A histidine presented on a loop, beside a stretch of strands, marks the site examined on 6-carboxy-5,6,7,8-tetrahydropterin synthase from the PVC group. All complex structures were predicted, and every effect on binding was assessed from those computed interfaces rather than measured.

Target sequence: MSKRRGKAVYELGVKSRFSAAHSLRDYAGKCASLHGHNWEVEVFVRGERLDRAGMVVDFGDLKQRVRAALSRFDHCDLRQLDEFRNENPTSENLARAVYMALKKEMPRGRFRLSRVVVRETPDSSAAYSEGE

Starting minibinder, 94 residues: QRFRASPAGRRAVNEVEAELRRAMGRGRETANVIIFFFRDDAERYGMTAEDLVEFMRRFLEAVRASGSTDFMALQERFYRENPRMIELRRLGEQ

Here is the predicted structure of the unmutated complex.
């Protein structure tokens, strides 16, 4: 490595889930008809400094923020959400939509949203991040 | 704490699900999704078969009374405005 690594970075991950229905526009495959899934979501945040208790953020607080951000996706038809008016609710687009919803729920400061991973099934995932 | 049902409880759940499908008629895909949501809540929040049947019957009443064919909107409103469902979701987060 040609350059010195910077400060240590901690990454915290939490899991959550929601149930939603989706269908894909202009697609002839199995996802063309409306059907429900239990979506697993993994949310990762990063921070460089620990508080006096040795934490970047309290996991309970982080989980509550994640749950709040995900509530708009739960028990709905994803096609009815503004995020998906002009985009199919694919795993890729859902990962981005969840990321944007989480970004609104994250305080500015000691940690920031790193990436979001969504899983339609246990075997497949899509992740979204904005760099940095 | 997970959803559990006796044989009688399973029959009662199946019966109300059949009524929901009939009430929604040609909206069978939507009916299957809504039933999926109710069953997921039963597993997630440890509902009894009796609770599940009660919630589904209340939704069936809403379907019959509304005259609307926008069943997903009706289901969303049902969850938002049903105090018992709100309470079960709150307790289930324990």
């Amino acid at each position: 490595m040609s350059k010195r690594r910077g400060k240590a970075v901690y990454e915290l991950g939490v899991k959550s889930r929601f149930s939603a229905a989706h269908s894909l526009r202009d697609y002839a495959g199995k996802c063309a008809s409306l059907h429900g899934h239990n979506w697993e979501v993994e949310v990762f945040v990063r921070g460089e400094r620990l508080d006096r208790a040795g934490m970047v953020v309290d996991f309970g607080d982080l989980k509550q923020r994640v749950r709040a951000a995900l509530s708009r996706f739960d028990h709905c038809d994803l096609r009815q959400l503004d995020e998906f008016r002009n985009e199919n609710p694919t795993s890729e687009n859902l990962a981005r939509a969840v990321y944007m919803a989480l970004k609104k729920e994250m305080p500015r400061g000691r940690f920031r949203l790193s990436r979001v991973v969504v899983r339609e099934t246990p075997d497949s995932s899509a992740a979204y991040s904005e760099g940095e | 704490q997970r959803f559990r049902a006796s044989p009688a409880g399973r029959r009662a759940v199946n019966e109300v699900e059949a009524e929901l499908r009939r009430a929604m008629g040609r909206g069978r895909e939507t009916a299957n999704v809504i039933i999926f949501f109710f069953r997921d809540d039963a597993e997630r929040y440890g509902m009894t078969a009796e609770d599940l049947v009660e919630f589904m019957r209340r939704f069936l009443e809403a379907v019959r009374a509304s005259g609307s064919t926008d069943f997903m909107a009706l289901q969303e409103r049902f969850y938002r405005e049903n105090p018992r469902m709100i309470e079960l979701r709150r307790l289930g987060e324990q």

In the starting model, binder helix 2 laid Val33, Phe36 and Phe37 against the target's strands and loops, with Asp40, Asp41 and Arg44 supplying polar contacts. Helix 4 met the target loop containing that histidine, His75, and helix 5 reached both His75 and the target's helical Arg67. Each mutant was made from, and compared with, the best design so far, termed the baseline.

E93D produced essentially unaltered predicted binding. Binder Glu93, in helix 5, had lain against target Arg67 and formed a salt bridge with it. The shorter aspartate kept the bridge but lost the packing, which apparently mattered little. The baseline stayed as it was.

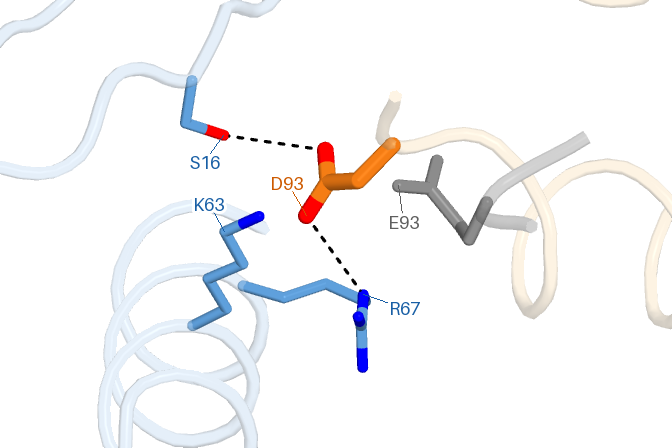
E93D near target Ser16, Lys63 and Arg67, with the old binder laid onto the new pose (in close-ups, old side chain gray, new one orange, target residues blue). Here and below, any dashes link polar atoms that lie close in one sampled model; the description keeps to bonds found in a majority of the models.

Predicted binding by the F37Y/D41E mutant trailed that of the baseline. Binder Phe37 had rested on target Ser19, Ala20 and His75, while binder Asp41 touched and hydrogen-bonded to His75. The mutant could not be placed reliably, so crowding by the added hydroxyl or the longer acid remained a conjecture.

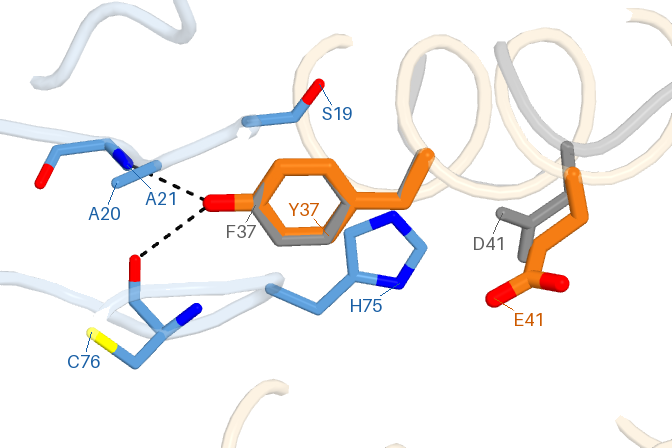
F37Y/D41E with target Ser19, Ala20, Ala21, His75 and Cys76.

Introduced into the binder, F37E/R44M lowered the computed affinity. It put a charge in place of the Phe37 ring and removed the arginine that had bonded to target Ser19 and Asp74. No dependable pose emerged, and either loss could have been responsible.

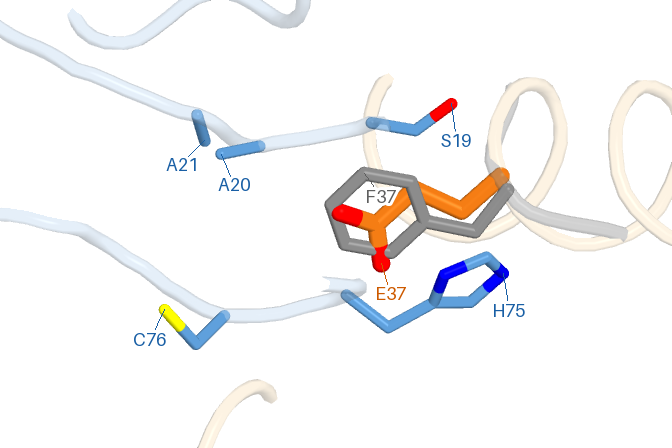
F37E, with the mutant laid onto the earlier design's pose, beside target Ser19, Ala20, Ala21, His75 and Cys76.

When the binder was modified through R89H, its expected affinity held steady. Arg89 in binder helix 5 had hydrogen-bonded to target His75, whereas the shorter histidine found no lasting partner. That bond appeared dispensable, and the change was not kept.

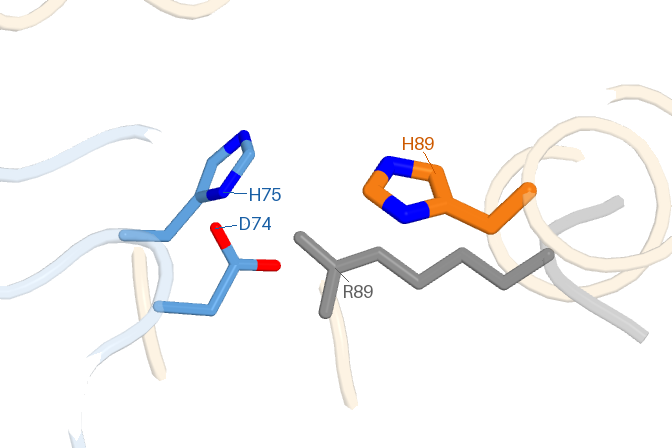
R89H with target Asp74 and His75.

The R89Q mutant was predicted to bind about as tightly as the baseline and was not adopted. Glutamine likewise made no persistent contact, and binder Asp41 ceased to pack against target His75, at no evident cost.

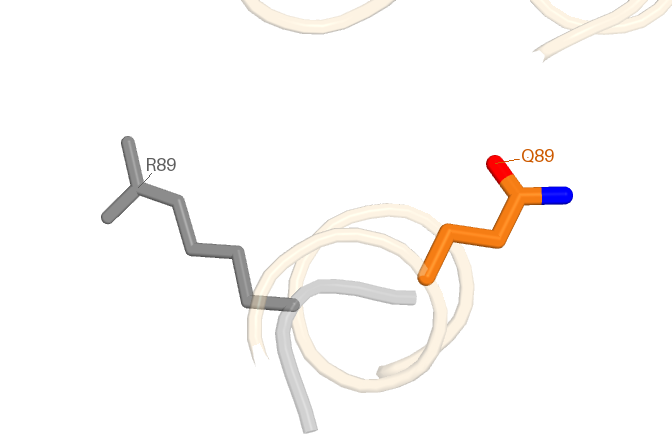
R89Q, with the old binder laid onto the new pose and no target residue close enough to draw.

The sequence containing N14D/E93A bound with much the same modelled tightness, leaving the baseline in place. Binder position 14, in helix 1, had no stable target contact in either form. Ala93 gave up the salt bridge to target Arg67 and made only a backbone hydrogen bond to it, suggesting that the charge pair was not essential.

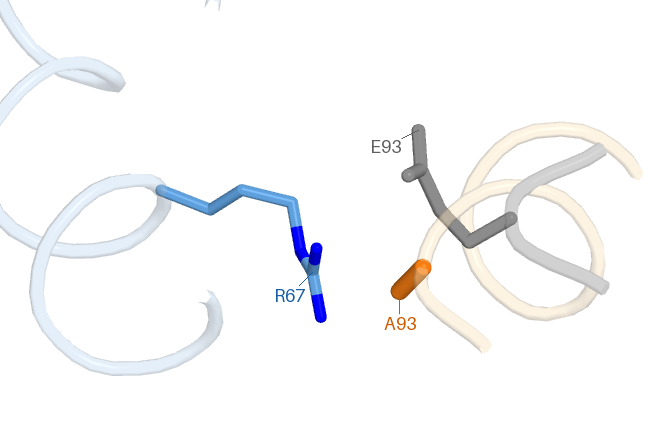
E93A with target Arg67.

F37H/Y79Q produced weaker predicted binding. Binder Phe37 and Tyr79, the latter in helix 4, had both set their rings against target His75. Smaller, more polar replacements may have covered it less well, but the pose was too uncertain to tell, and the two changes were not separated.

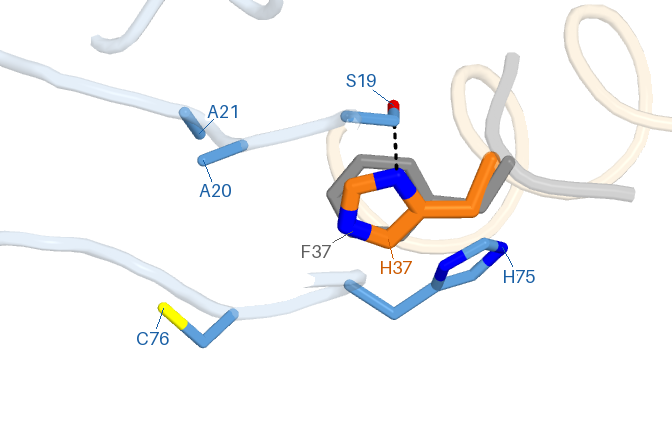
F37H with target Ser19, Ala20, Ala21, His75 and Cys76.

Computed binding by the D40S mutant surpassed that of the baseline, and the change was carried forward. Binder Asp40 had formed a salt bridge with target Arg17 and a hydrogen bond with Ser19. Serine instead bonded to target Asn38, and binder Asp41 lost its packing against His75. A small neutral hydroxyl plausibly suited these strands better than a carboxylate, which is costly to strip of water.

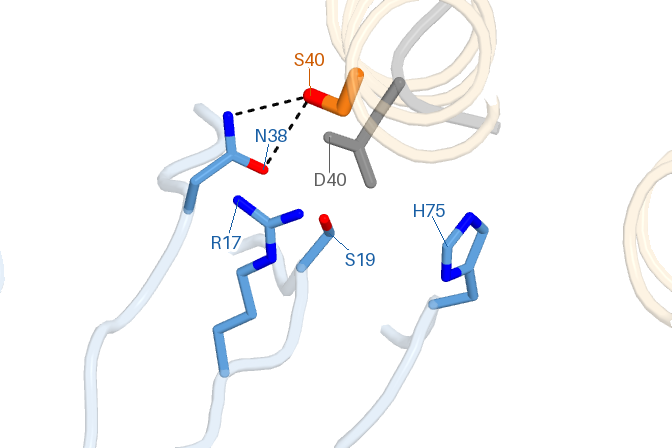
D40S with target Arg17, Ser19, Asn38 and His75.

Introduced into this baseline, T30S/F36Y severely compromised the predicted affinity. Binder Thr30 had only grazed target Leu34, whereas Phe36 lay across target Gly36, His37 and Asn38. Glycine lets a ring approach the backbone closely, perhaps leaving no room for a hydroxyl, although the mutant had no reliable pose and T30S could not be excluded as a cause.

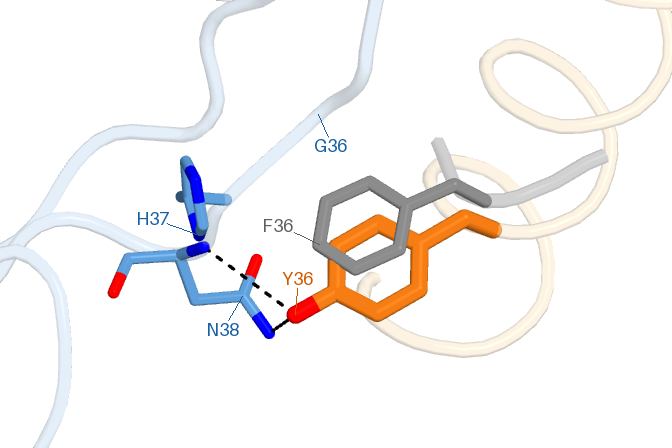
F36Y with target Gly36, His37 and Asn38.

With the binder modified through S40H/M72Q, its expected affinity fell sharply. A bulky ring replaced the serine bonded to target Asn38, and a polar amide replaced the helix 4 methionine lying against target Cys76 and Asp77. Crowding or lost nonpolar contact could account for this, but the complex was not modelled with confidence.

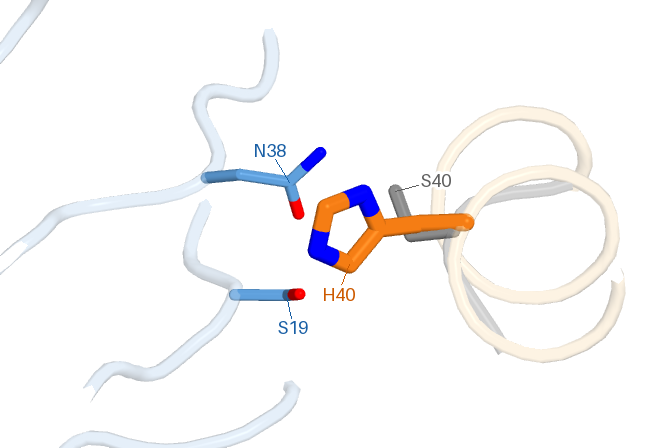
S40H, with the mutant laid onto the earlier design's pose, beside target Ser19 and Asn38.

The E76Q mutant was predicted to bind more tightly than the baseline and replaced it. Binder Glu76, in helix 4, had made no sustained contact, but glutamine hydrogen-bonded to the backbone of target His75. The neighbouring binder Gln75 gained a bond to that backbone too, while binder Met72 lost contact with target Asp77. An amide can donate hydrogen bonds where a carboxylate cannot, and removing a negative charge may also have helped near target Asp74 and Asp77.

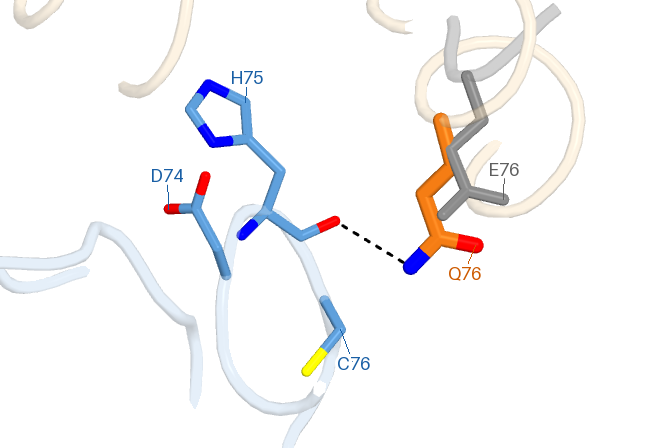
E76Q with target Asp74, His75 and Cys76.

The sequence containing F37Y/S40Y bound far more loosely in the prediction. Both changes enlarged binder side chains, one that had faced target Ser19, Ala20 and His75 and one that had bonded to target Asn38. Limited room was a reasonable inference, though no trustworthy pose was available to support it.

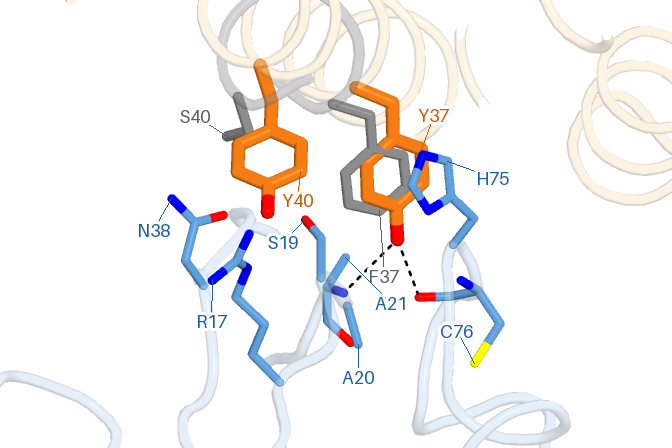
F37Y/S40Y with target Arg17, Ser19, Ala20, Ala21, Asn38, His75 and Cys76.

V33L produced much weaker modelled binding. Binder Val33 had nestled among target Ala21, Leu34 and His35. Leucine retained only Ala21, and binder Gln75 lost its bond to the target His75 backbone. The longer side chain, branched farther from the main chain, probably fitted poorly, so shape seemed to matter here as well as hydrophobicity.

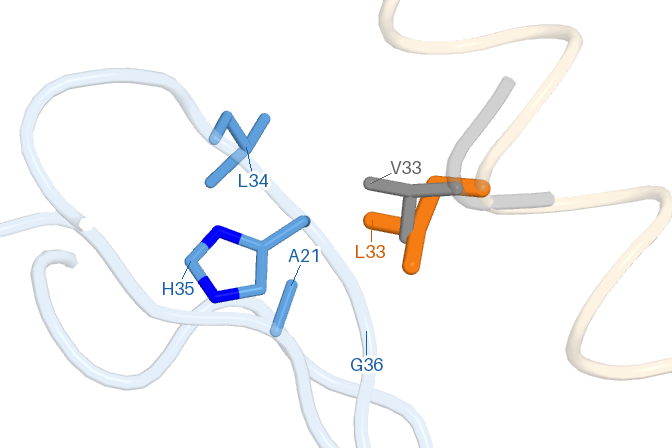
V33L with target Ala21, Leu34, His35 and Gly36.

Predicted binding by the F36L mutant fell short of the baseline's. Leucine still touched target Gly36 and His37 but missed Asn38. Binder Met72 also parted from target Cys76, and binder Arg44 took over a salt bridge to target Asp74 that Arg89 had by then formed. New bonds from binder Ser40 to target Ser19 and from binder Glu43 to target Arg17 apparently could not make up for the broad, flat ring.

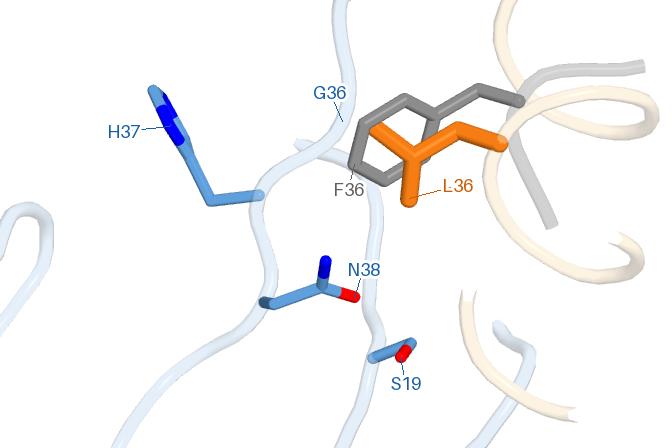
F36L with target Ser19, Gly36, His37 and Asn38.

Placed in the binder, D41Y reduced the expected affinity. Tyrosine leaned on target His75 without the hydrogen bond that aspartate had made, and the salt bridge to target Asp74 again passed from binder Arg89 to Arg44. The histidine seemed better served here by a short hydrogen-bond acceptor than by another ring.

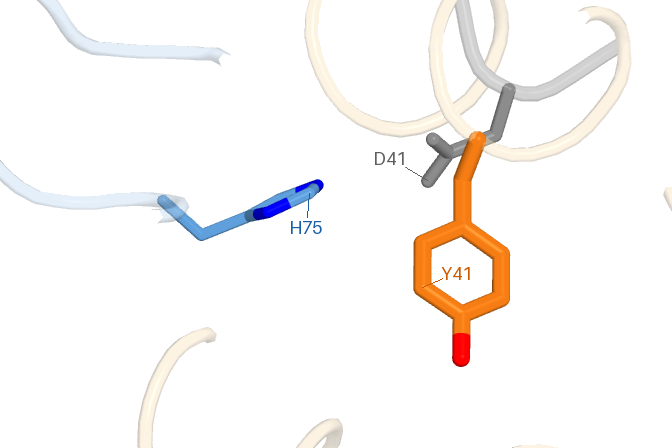
D41Y with target His75.

When the binder was modified through R44W/F55L, its computed affinity rose, and both changes entered the baseline. Binder Arg44 had been lying against target Arg17, pairing like charges. Tryptophan kept that contact without the repulsion and may have added a cation–π attraction. Binder Met72, Gln76 and Tyr79 gained contacts with target Asp77, Cys76 and Asp74, respectively, while binder Arg89 lost its bridge to Asp74. Position 55, in binder helix 3, had no regular target contact before or after, making R44W the likelier cause, although it was not tested alone.

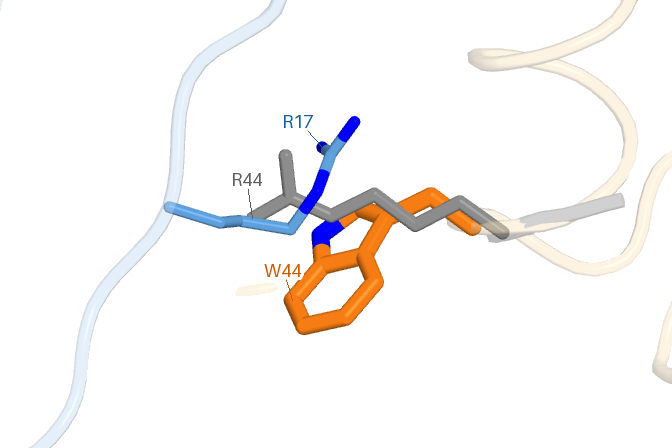
R44W with target Arg17.

The T30I/D41Q mutant was predicted to bind far less tightly than the baseline. Binder Ile30, like threonine, merely brushed target Leu34, while Gln41 touched target His75 but lacked aspartate's hydrogen bond. The same bond had been lost with D41Y, pointing to position 41, though T30I may have contributed.

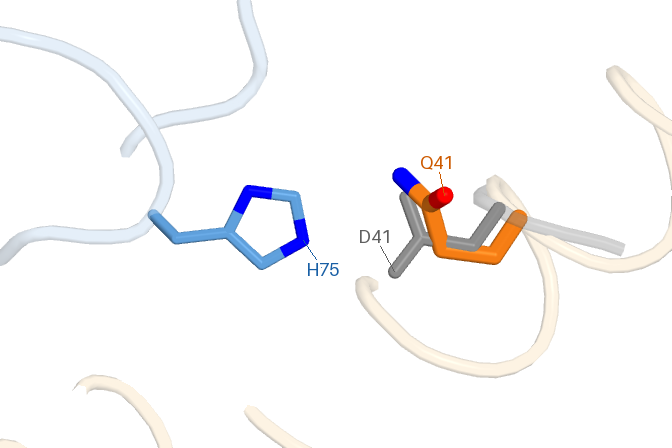
D41Q with target His75.

The best design overall carried D40S/R44W/F55L/E76Q. It ranked far above the start in predicted binding, and its interface was modelled with confidence.

Final sequence: QRFRASPAGRRAVNEVEAELRRAMGRGRETANVIIFFFRSDAEWYGMTAEDLVELMRRFLEAVRASGSTDFMALQQRFYRENPRMIELRRLGEQ

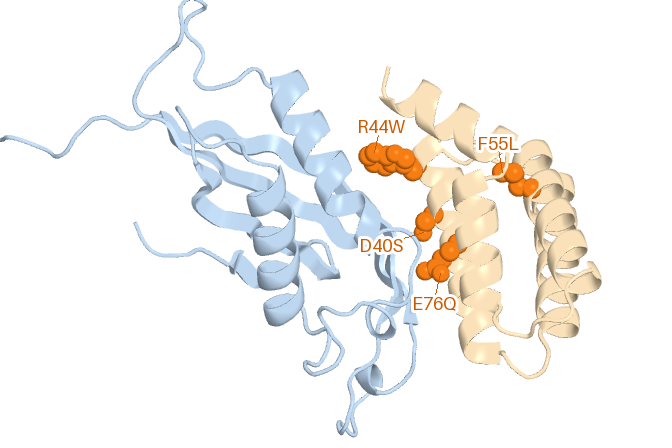
The whole final complex, with the target pale blue, the binder pale orange and side chains that differ from the start as orange spheres.

The predictions favored a closely fitted nonpolar face on binder helix 2: compact Val33 against target Ala21, Leu34 and His35, flat Phe36 across target Gly36 to Asn38, and Phe37 against target Ser19, Ala20 and His75, although Phe37 was only ever changed alongside another residue. Farther along that helix, they favored a small hydroxyl at position 40 for target Asn38, aspartate at 41 for target His75, and probably an uncharged aromatic at 44 for target Arg17. On helix 4, a neutral amide at 76 suited the backbone of the target's His75 loop, accompanied by binder Met72, Gln75 and Tyr79. Binder positions 89 and 93 tolerated the substitutions tried. The models argued against leucine at binder position 33 or 36 and against sacrificing the hydrogen bond at 41. Less certainly, because the changes came in pairs, they also disfavored bulky residues at 40 and more polar replacements for either interface phenylalanine.